# Editing a nanobody against a CUB domain

Our target was a CUB domain of human CUB and sushi domain-containing protein 3.

Target sequence: CGGTMRGSSGIISSPSFPNEYHNNADCTWTIVAEPGDTISLIFTDFQMEEKYDYLEIEGSEPPTIWLSGMNIPPPIISNKNWLRLHFVTDSNHRYRGFSAPYQGS

Starting nanobody, numbered sequentially rather than by an antibody scheme: QVQLVETGGGLVQPGGSLRLSCAASGFTISNDAMGWARQVPGKGLEWVSRIDTAGNTLYQDSVKGRFTISRDNAKSTVYLQMNSLKPEDTAVYYCAKGSEDRPGMFSLWGQGTQVTVSS

Here is the predicted structure of the unmutated complex.
């Protein structure tokens, strides 16, 4: 799971989405846009074990944000031409995970 | 069903004041850190203020001295008093449930309330 995404748009989803993600996931995606562009990331689904399973995001205004829990977060907009997502899950309790279209501009 | 609902946003002149309220329903906030984040048009989400279960507060440098976060656990409500408002404070303000262990972690969000600071 994971990889580098270089298109102007796409979708990042947790493993097995819309089915439940697996225990002990450790996935990293890096979105890279053209120099001078920023990236918007809008969640269309978000469900994971609060606190213990999380999506860490780098490349936005707080240098690092950790998202967790059972409701859809606000849109994330990068302040760089890249955005890094790191999805980490623990050894129990699985949910549907997340799905997030992204777009460079 | 659990949710957070922000109220108190609106249009205000530079130098003015607003008080935002965040009402929790479906749970009580007494065991949770709570916070405010904002999204300036065209920019990413940024944290603004946080209050832990003991009442300790943290503020982003740009709002320190002007904004005050408080909580009323009996009413399951969090407040953000915003004074000396500037045009750069214009944003959608979100209330969020945080984590005691990881200050940058957020697990429940409100839908947001618009604050516009304009002459």
């Amino acid at each position: 799971c994971g990889g580098t995404m270089r298109g102007s748009s796409g979708i990042i989803s947790s493993p097995s989405f819309p089915n439940e993600y697996h225990n002990n996931a450790d996935c990293t995606w890096t979105i890279v846009a053209e120099p001078g562009d920023t990236i918007s990331l809008i969640f269309t689904d978000f469900q994971m074990e609060e606190k213990y399973d999380y999506l860490e995001i780098e490349g936005s205004e707080p240098p690092t944000i950790w998202l967790s829990g059972m409701n859809i977060p606000p849109p994330i907009i990068s302040n760089k031409n890249w955005l890094r997502l790191h999805f980490v899950t623990d050894s129990n309790h699985r949910y549907r995970g997340f799905s997030a279209p992204y777009q460079g501009s | 069903q659990v949710q957070l609902v922000e109220t108190g946003g609106g249009l205000v002149q530079p130098g003015g004041s607003l008080r935002l309220s965040c009402a929790a329903s479906g749970f009580t906030i007494s065991n949770d850190a709570m916070g405010w984040a904002r999204q300036v048009p065209g920019k990413g989400l940024e944290w603004v203020s946080r209050i832990d279960t003991a009442g300790n507060t943290l503020y982003q440098d740009s709002v320190k001295g002007r904004f005050t976060i408080s909580r009323d656990n009996a009413k399951s409500t969090v407040y953000l008093q915003m004074n000396s408002l500037k045009p750069e404070d214009t944003a959608v303000y979100y209330c969020a449930k945080g984590s005691e262990d990881r200050p940058g972690m957020f697990s429940l969000w409100g839908q947001g309330t618009q604050v516009t600071v304009s002459s």

Nothing was measured in a lab: every structure and every outcome was a computed prediction.

## Round 1

We began in the binder's CDR3 loop, with Phe106 to Leu. All told, the variant was predicted to bind more weakly, so the starting design remained the incumbent, our best so far. Leucine kept the backbone hydrogen bonds to target Trp66 and Ser68, but nearby binder Gly104 lost its own to Trp66. Perhaps the ring had helped seat the loop against that target strand.

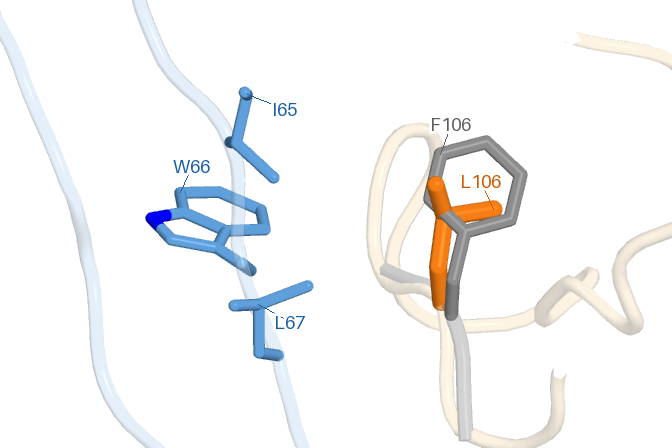
Phe106 to Leu, with the old side chain gray, the new one orange, and target Ile65, Trp66 and Leu67 blue. In every panel, a dashed line is a polar contact in that particular model; the text counts only contacts that most of the models share.

## Round 2

Next came Met34 to Phe, Gly104 to Phe and Met105 to Leu. Predicted affinity improved, and all three were carried forward.

Binder Phe104 kept glycine's backbone bond to target Trp66 and added packing against target Pro62, while binder Phe106 gained contact with target Ile65. At binder position 105, methionine had touched target Lys51, Tyr54, Trp66 and Ser68; leucine kept only Trp66. Position 34, in CDR1, had no consistent target contact either way. Aromatic rings sit well against proline, but this round alone could not assign the credit.

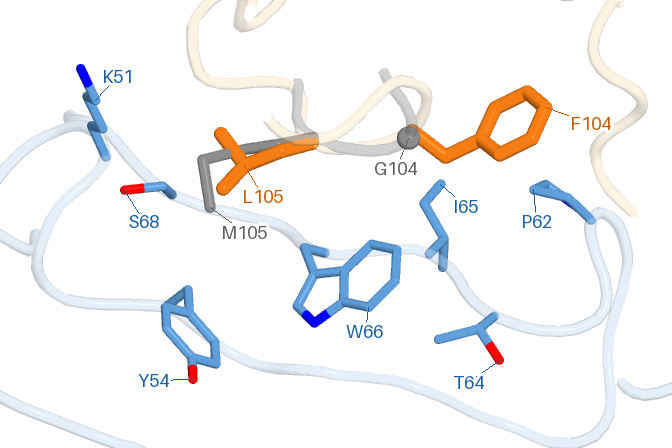
Met105 to Leu and Gly104 to Phe, with target Lys51, Pro62 and Trp66.

## Round 3

With Phe104 to Ile, Leu105 to Phe and Leu108 to Asp swapped in, the design ended up a far weaker predicted binder than the new incumbent. Binder Ile104 kept the existing contacts and Phe105 added some. Binder Asp108 bonded to the backbone of target Met70 but brought a negative charge near target Glu50, and binder Trp109 lost its hydrogen bond to target Asn71. Repulsion was one plausible contributor.

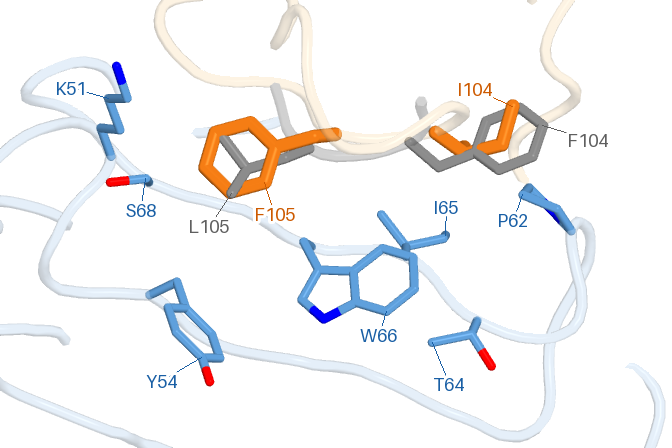
Phe104 to Ile and Leu105 to Phe, with target Lys51, Pro62, Trp66 and Ser68.

## Round 4

The variant with Lys97 to His, Arg102 to Phe and Leu108 to Gln behaved, in prediction, as a severely compromised binder. The binder's salt bridge from position 97 to target Glu50 disappeared, as did the packing of position 102 against target Tyr54 and Trp66. A new hydrogen bond from binder Gln108 to target Asn71 apparently could not compensate.

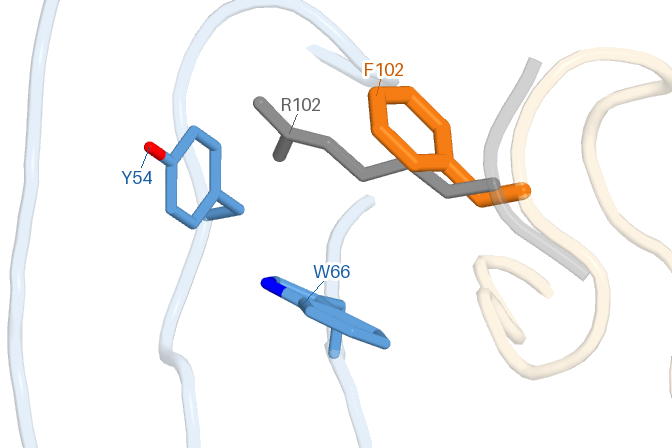
Arg102 to Phe, with target Tyr54 and Trp66.

## Round 5

Here Arg102 to Tyr lowered predicted binding. The binder's arginine had lain against both target Tyr54 and Trp66, whereas tyrosine reached only Trp66. A flexible, positively charged side chain may have suited this aromatic patch better than a stiff ring.

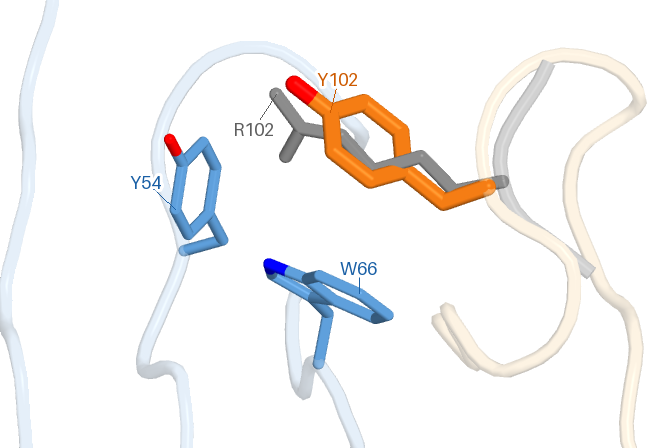
Arg102 to Tyr, with target Tyr54 and Trp66.

## Round 6

All told, the Lys97 to Pro variant was predicted to bind far more weakly than the incumbent. It could not be placed reliably on the target, so we had no new contacts to read. Proline cannot replace lysine's salt bridge to target Glu50, and it may also have distorted the base of CDR3.

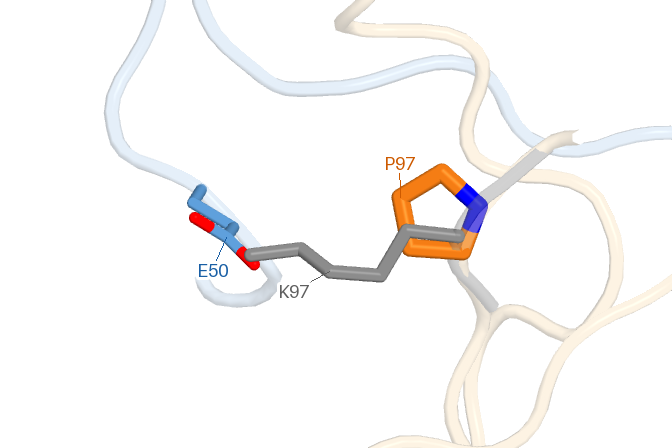
Lys97 to Pro, laid onto the earlier design's pose, with target Glu50.

## Round 7

This round brought Gly98 to Asp, Arg102 to Tyr and Phe104 to Gly. Predicted affinity was about maintained, and the incumbent stayed. Binder Asp98 made no lasting target contact, and Tyr102 leaned on target Lys51 instead of Tyr54 and Trp66. Binder Gly104 gave up target Pro62 but kept its backbone bond. Since the tyrosine alone had hurt, opposing effects may have cancelled.

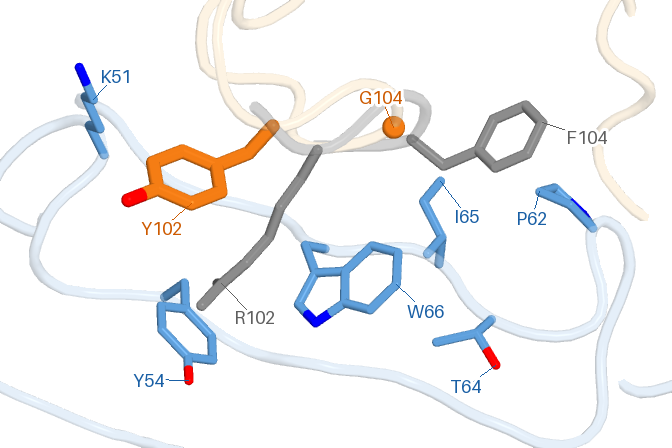
Phe104 to Gly and Arg102 to Tyr, with target Lys51, Tyr54, Pro62 and Trp66.

## Round 8

Swapping Phe104 to Tyr left a design predicted to bind much like the incumbent, and the edit was not kept. The ring shifted from target Pro62 to Pro63, which binder Trp47 now touched too, and the backbone bond to target Trp66 held. Either aromatic ring seemed to suit these prolines.

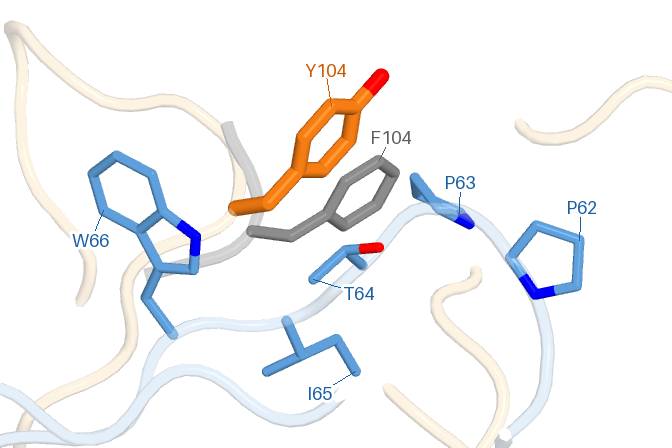
Phe104 to Tyr, with target Pro62, Pro63 and Trp66.

## Round 9

The Phe104 to Val variant behaved as a much poorer binder in prediction. Valine kept the contact with target Pro62 and the backbone bond to Trp66, and it touched target Ile65 while binder Phe106 ceased to. Branching close to the backbone may have disturbed that neighbour, though the contacts hardly explained so large a drop.

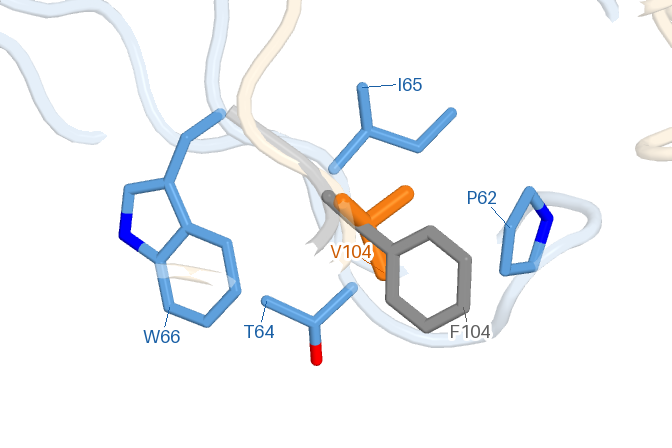
Phe104 to Val, with target Pro62, Ile65 and Trp66.

## Round 10

Here Lys97 to Arg, Phe106 to Trp and Leu108 to Asp sharply lowered predicted binding. Binder Arg97 preserved the salt bridge to target Glu50, but the bulkier Trp106 lost the packing on target Ile65. As in round 3, binder Asp108 sat near the like-charged Glu50, and binder Trp109 lost its bond to target Asn71. Both bulk and repulsion were possible causes.

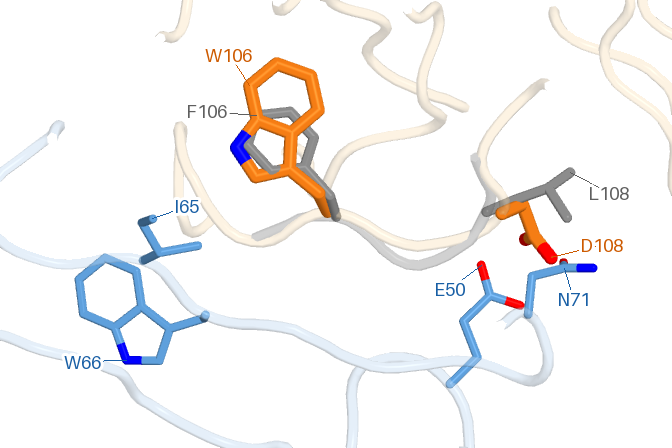
Phe106 to Trp and Leu108 to Asp, with target Glu50, Ile65, Trp66 and Asn71.

## Round 11

All told, the Phe106 to Gln variant was expected to bind far more weakly. Glutamine retained both backbone bonds but lost target Ile65, and binder Phe104 let go of target Pro62 and Trp66. As in round 1, removing this ring loosened the loop two residues away, and a polar amide was probably a poor partner for a hydrophobic isoleucine.

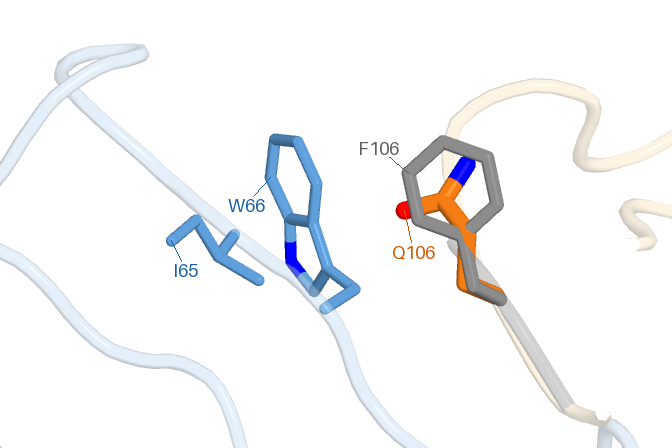
Phe106 to Gln, with target Ile65 and Trp66.

## Round 12

Then came Phe104 to Ile, Phe106 to His and Leu108 to Asn. Predicted affinity worsened greatly, and no trustworthy arrangement of the complex emerged. The binder had given up both phenylalanines that lay against target Pro62 and Ile65, but we could not divide the blame.

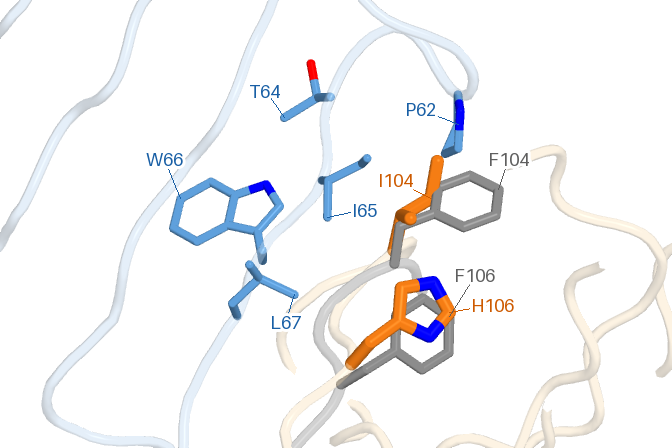
Phe104 to Ile and Phe106 to His, with target Pro62, Ile65 and Trp66.

## Round 13

With Leu105 to Arg swapped in, the design was predicted to bind about like the incumbent, which stayed. Arginine rested on target Trp66 as leucine had, perhaps through its long hydrocarbon stem. Binder Arg102 lost its contacts with target Tyr54 and Trp66, suggesting that this packing was dispensable here and might not explain round 5.

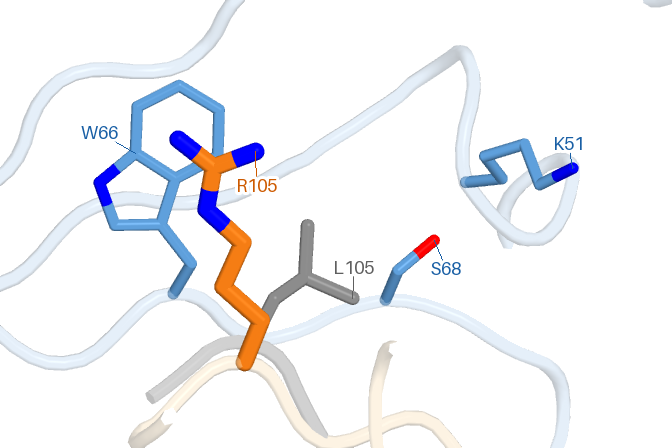
Leu105 to Arg, with target Lys51, Trp66 and Ser68.

## Round 14

The Gly98 to Asp variant behaved as an improved binder in prediction and became the incumbent. Neither residue at this CDR3 position touched the target consistently. Elsewhere, binder Phe104 moved from target Pro62 to Pro63, binder Trp47 joined it, and binder Arg102 left target Tyr54. Replacing a flexible glycine may have steadied the loop, but no direct contact explained the gain.

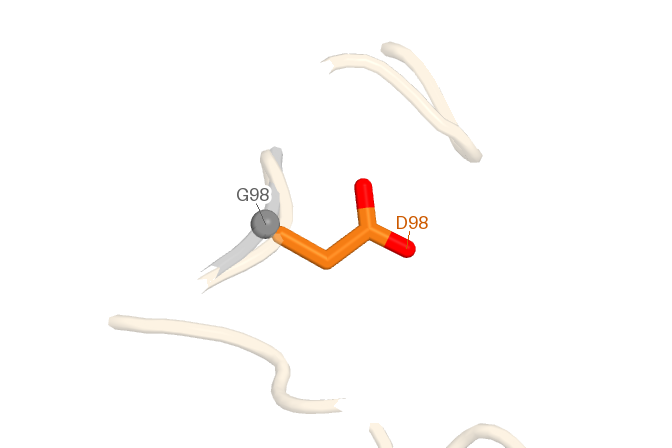
Gly98 to Asp, with no target residue close enough to draw.

## Round 15

Here Phe104 to Gly lowered predicted binding relative to the new incumbent. The backbone bond survived, but the ring's packing on target Pro63, Ile65 and Trp66 vanished, and binder Trp47 lost Pro63 too. This isolated the value of the phenylalanine, and it suggested that binder Asp98 had offset two harmful edits in round 7.

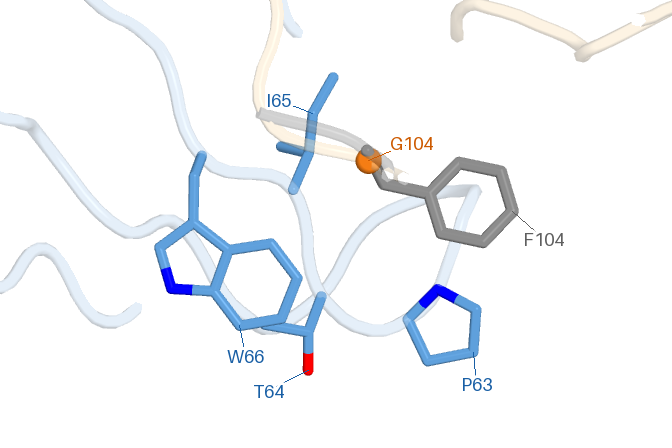
Phe104 to Gly, with target Pro63, Ile65 and Trp66.

## Round 16

All told, the Leu105 to Tyr variant was computed to bind far more weakly. The incumbent's leucine touched target Lys51 and Trp66; tyrosine added target Tyr54, Ser68 and a hydrogen bond to the Lys51 backbone. However, binder Asp101 lost its salt bridge to that lysine. The ring may have won its extra contacts by disrupting a more valuable one.

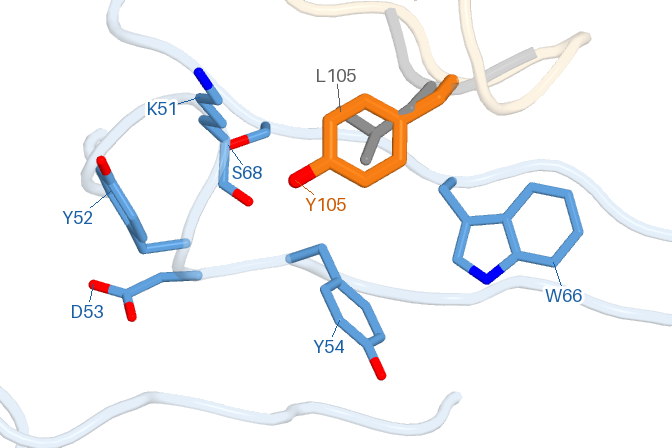
Leu105 to Tyr, with target Lys51, Tyr54, Trp66 and Ser68.

## Round 17

The next edit was Ser107 to Lys. Predicted affinity worsened steeply, and the variant had no dependable placement. The binder's small serine had hydrogen-bonded to target Glu50 while nestling against it and Ser68. Lysine offered a complementary charge, but there was probably too little room for it.

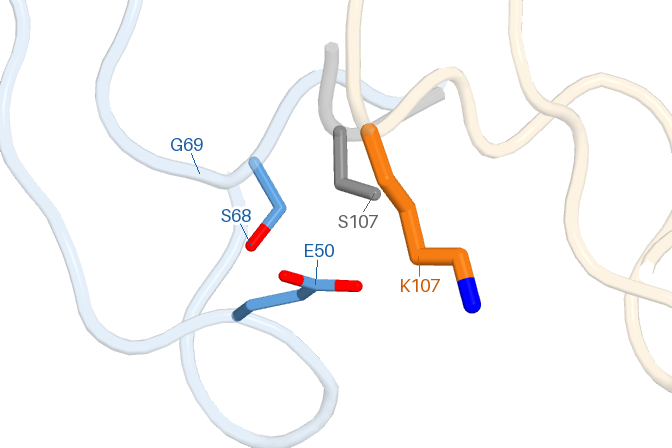
Ser107 to Lys, with target Glu50, Ser68 and Gly69.

## Round 18

Swapping Arg102 to Tyr, Phe104 to Met and Leu108 to Tyr gave a far weaker predicted binder. Binder Tyr102 pressed on target Lys51, and Tyr108 reached beyond target Asn71 to Glu50 and Met70. Binder Met104, though, traded target Pro63 and Ile65 for Pro62, while the binder's framework residues Leu45 and Trp47 lost target Pro74 and Pro63, respectively. The new contacts apparently did not repay those losses.

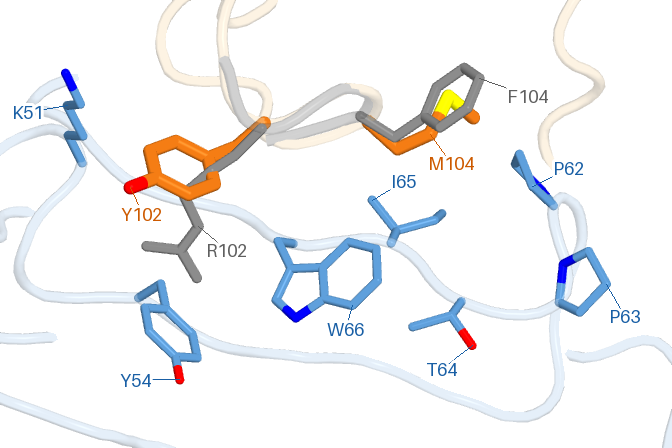
Phe104 to Met and Arg102 to Tyr, with target Lys51, Pro62, Pro63 and Trp66.

## Round 19

The variant with Lys97 to Asn, Leu105 to Ile and Phe106 to Leu behaved as a badly compromised binder in prediction. Binder Asn97 only grazed target Glu50, and Ile105 exchanged target Lys51 for Tyr54. Binder Leu106 kept its predecessor's contacts, but Phe104 lost target Pro63 and Ile65. The missing salt bridge was a likely contributor, though no edit was isolated.

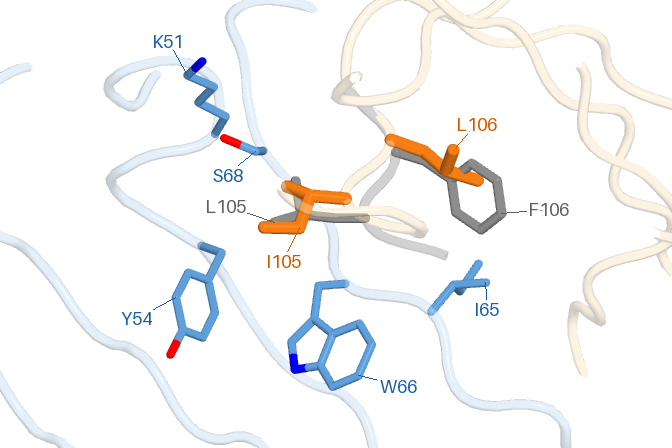
Phe106 to Leu and Leu105 to Ile, with target Lys51, Tyr54, Ile65 and Trp66.

## What the predictions favored

The best design came from round 14. It carried Met34 to Phe, Gly98 to Asp, Gly104 to Phe and Met105 to Leu, and was predicted to bind far better than the start, with a confidently modelled interface.

Final sequence: QVQLVETGGGLVQPGGSLRLSCAASGFTISNDAFGWARQVPGKGLEWVSRIDTAGNTLYQDSVKGRFTISRDNAKSTVYLQMNSLKPEDTAVYYCAKDSEDRPFLFSLWGQGTQVTVSS

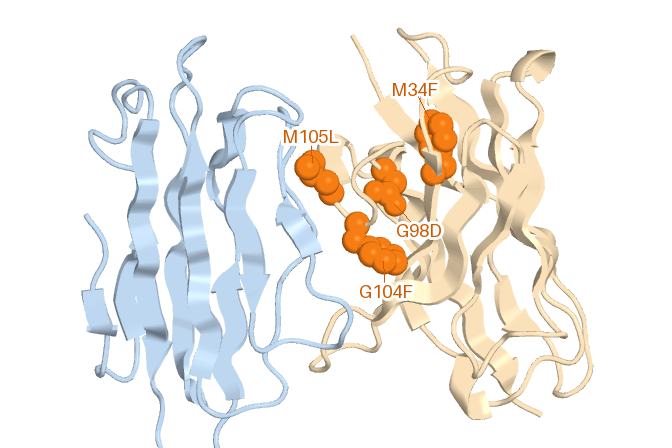
The whole final complex, with the target pale blue, the binder pale orange and the changed side chains as orange spheres.

So what did this target want? The predictions favored a CDR3 whose backbone paired with target Trp66 and Ser68, with Phe or Tyr at binder position 104 beside the target's prolines and Phe at 106 against target Ile65. They favored salt bridges from binder Lys97 to target Glu50 and from binder Asp101 to target Lys51, along with a small, polar Ser107 in the binder. Leu or Arg served at binder position 105, Arg beat Tyr at 102, and Asp at 98 helped, apparently indirectly.

The unedited framework completed the interface: binder Trp47 lay on target Pro63, binder Leu45, Tyr94 and Trp109 gathered around target Pro74, and binder Gln39 bonded to the backbone of target Pro75.

In the binder, the predictions disfavored Pro at 97, Val or Gly at 104, Tyr at 105, Leu or Gln at 106, and Lys at 107. Combined edits also cast doubt on other uncharged residues at 97 and on an acid at 108, near target Glu50. Above all, they favored keeping the aromatic packing and salt bridges intact over simply adding contacts.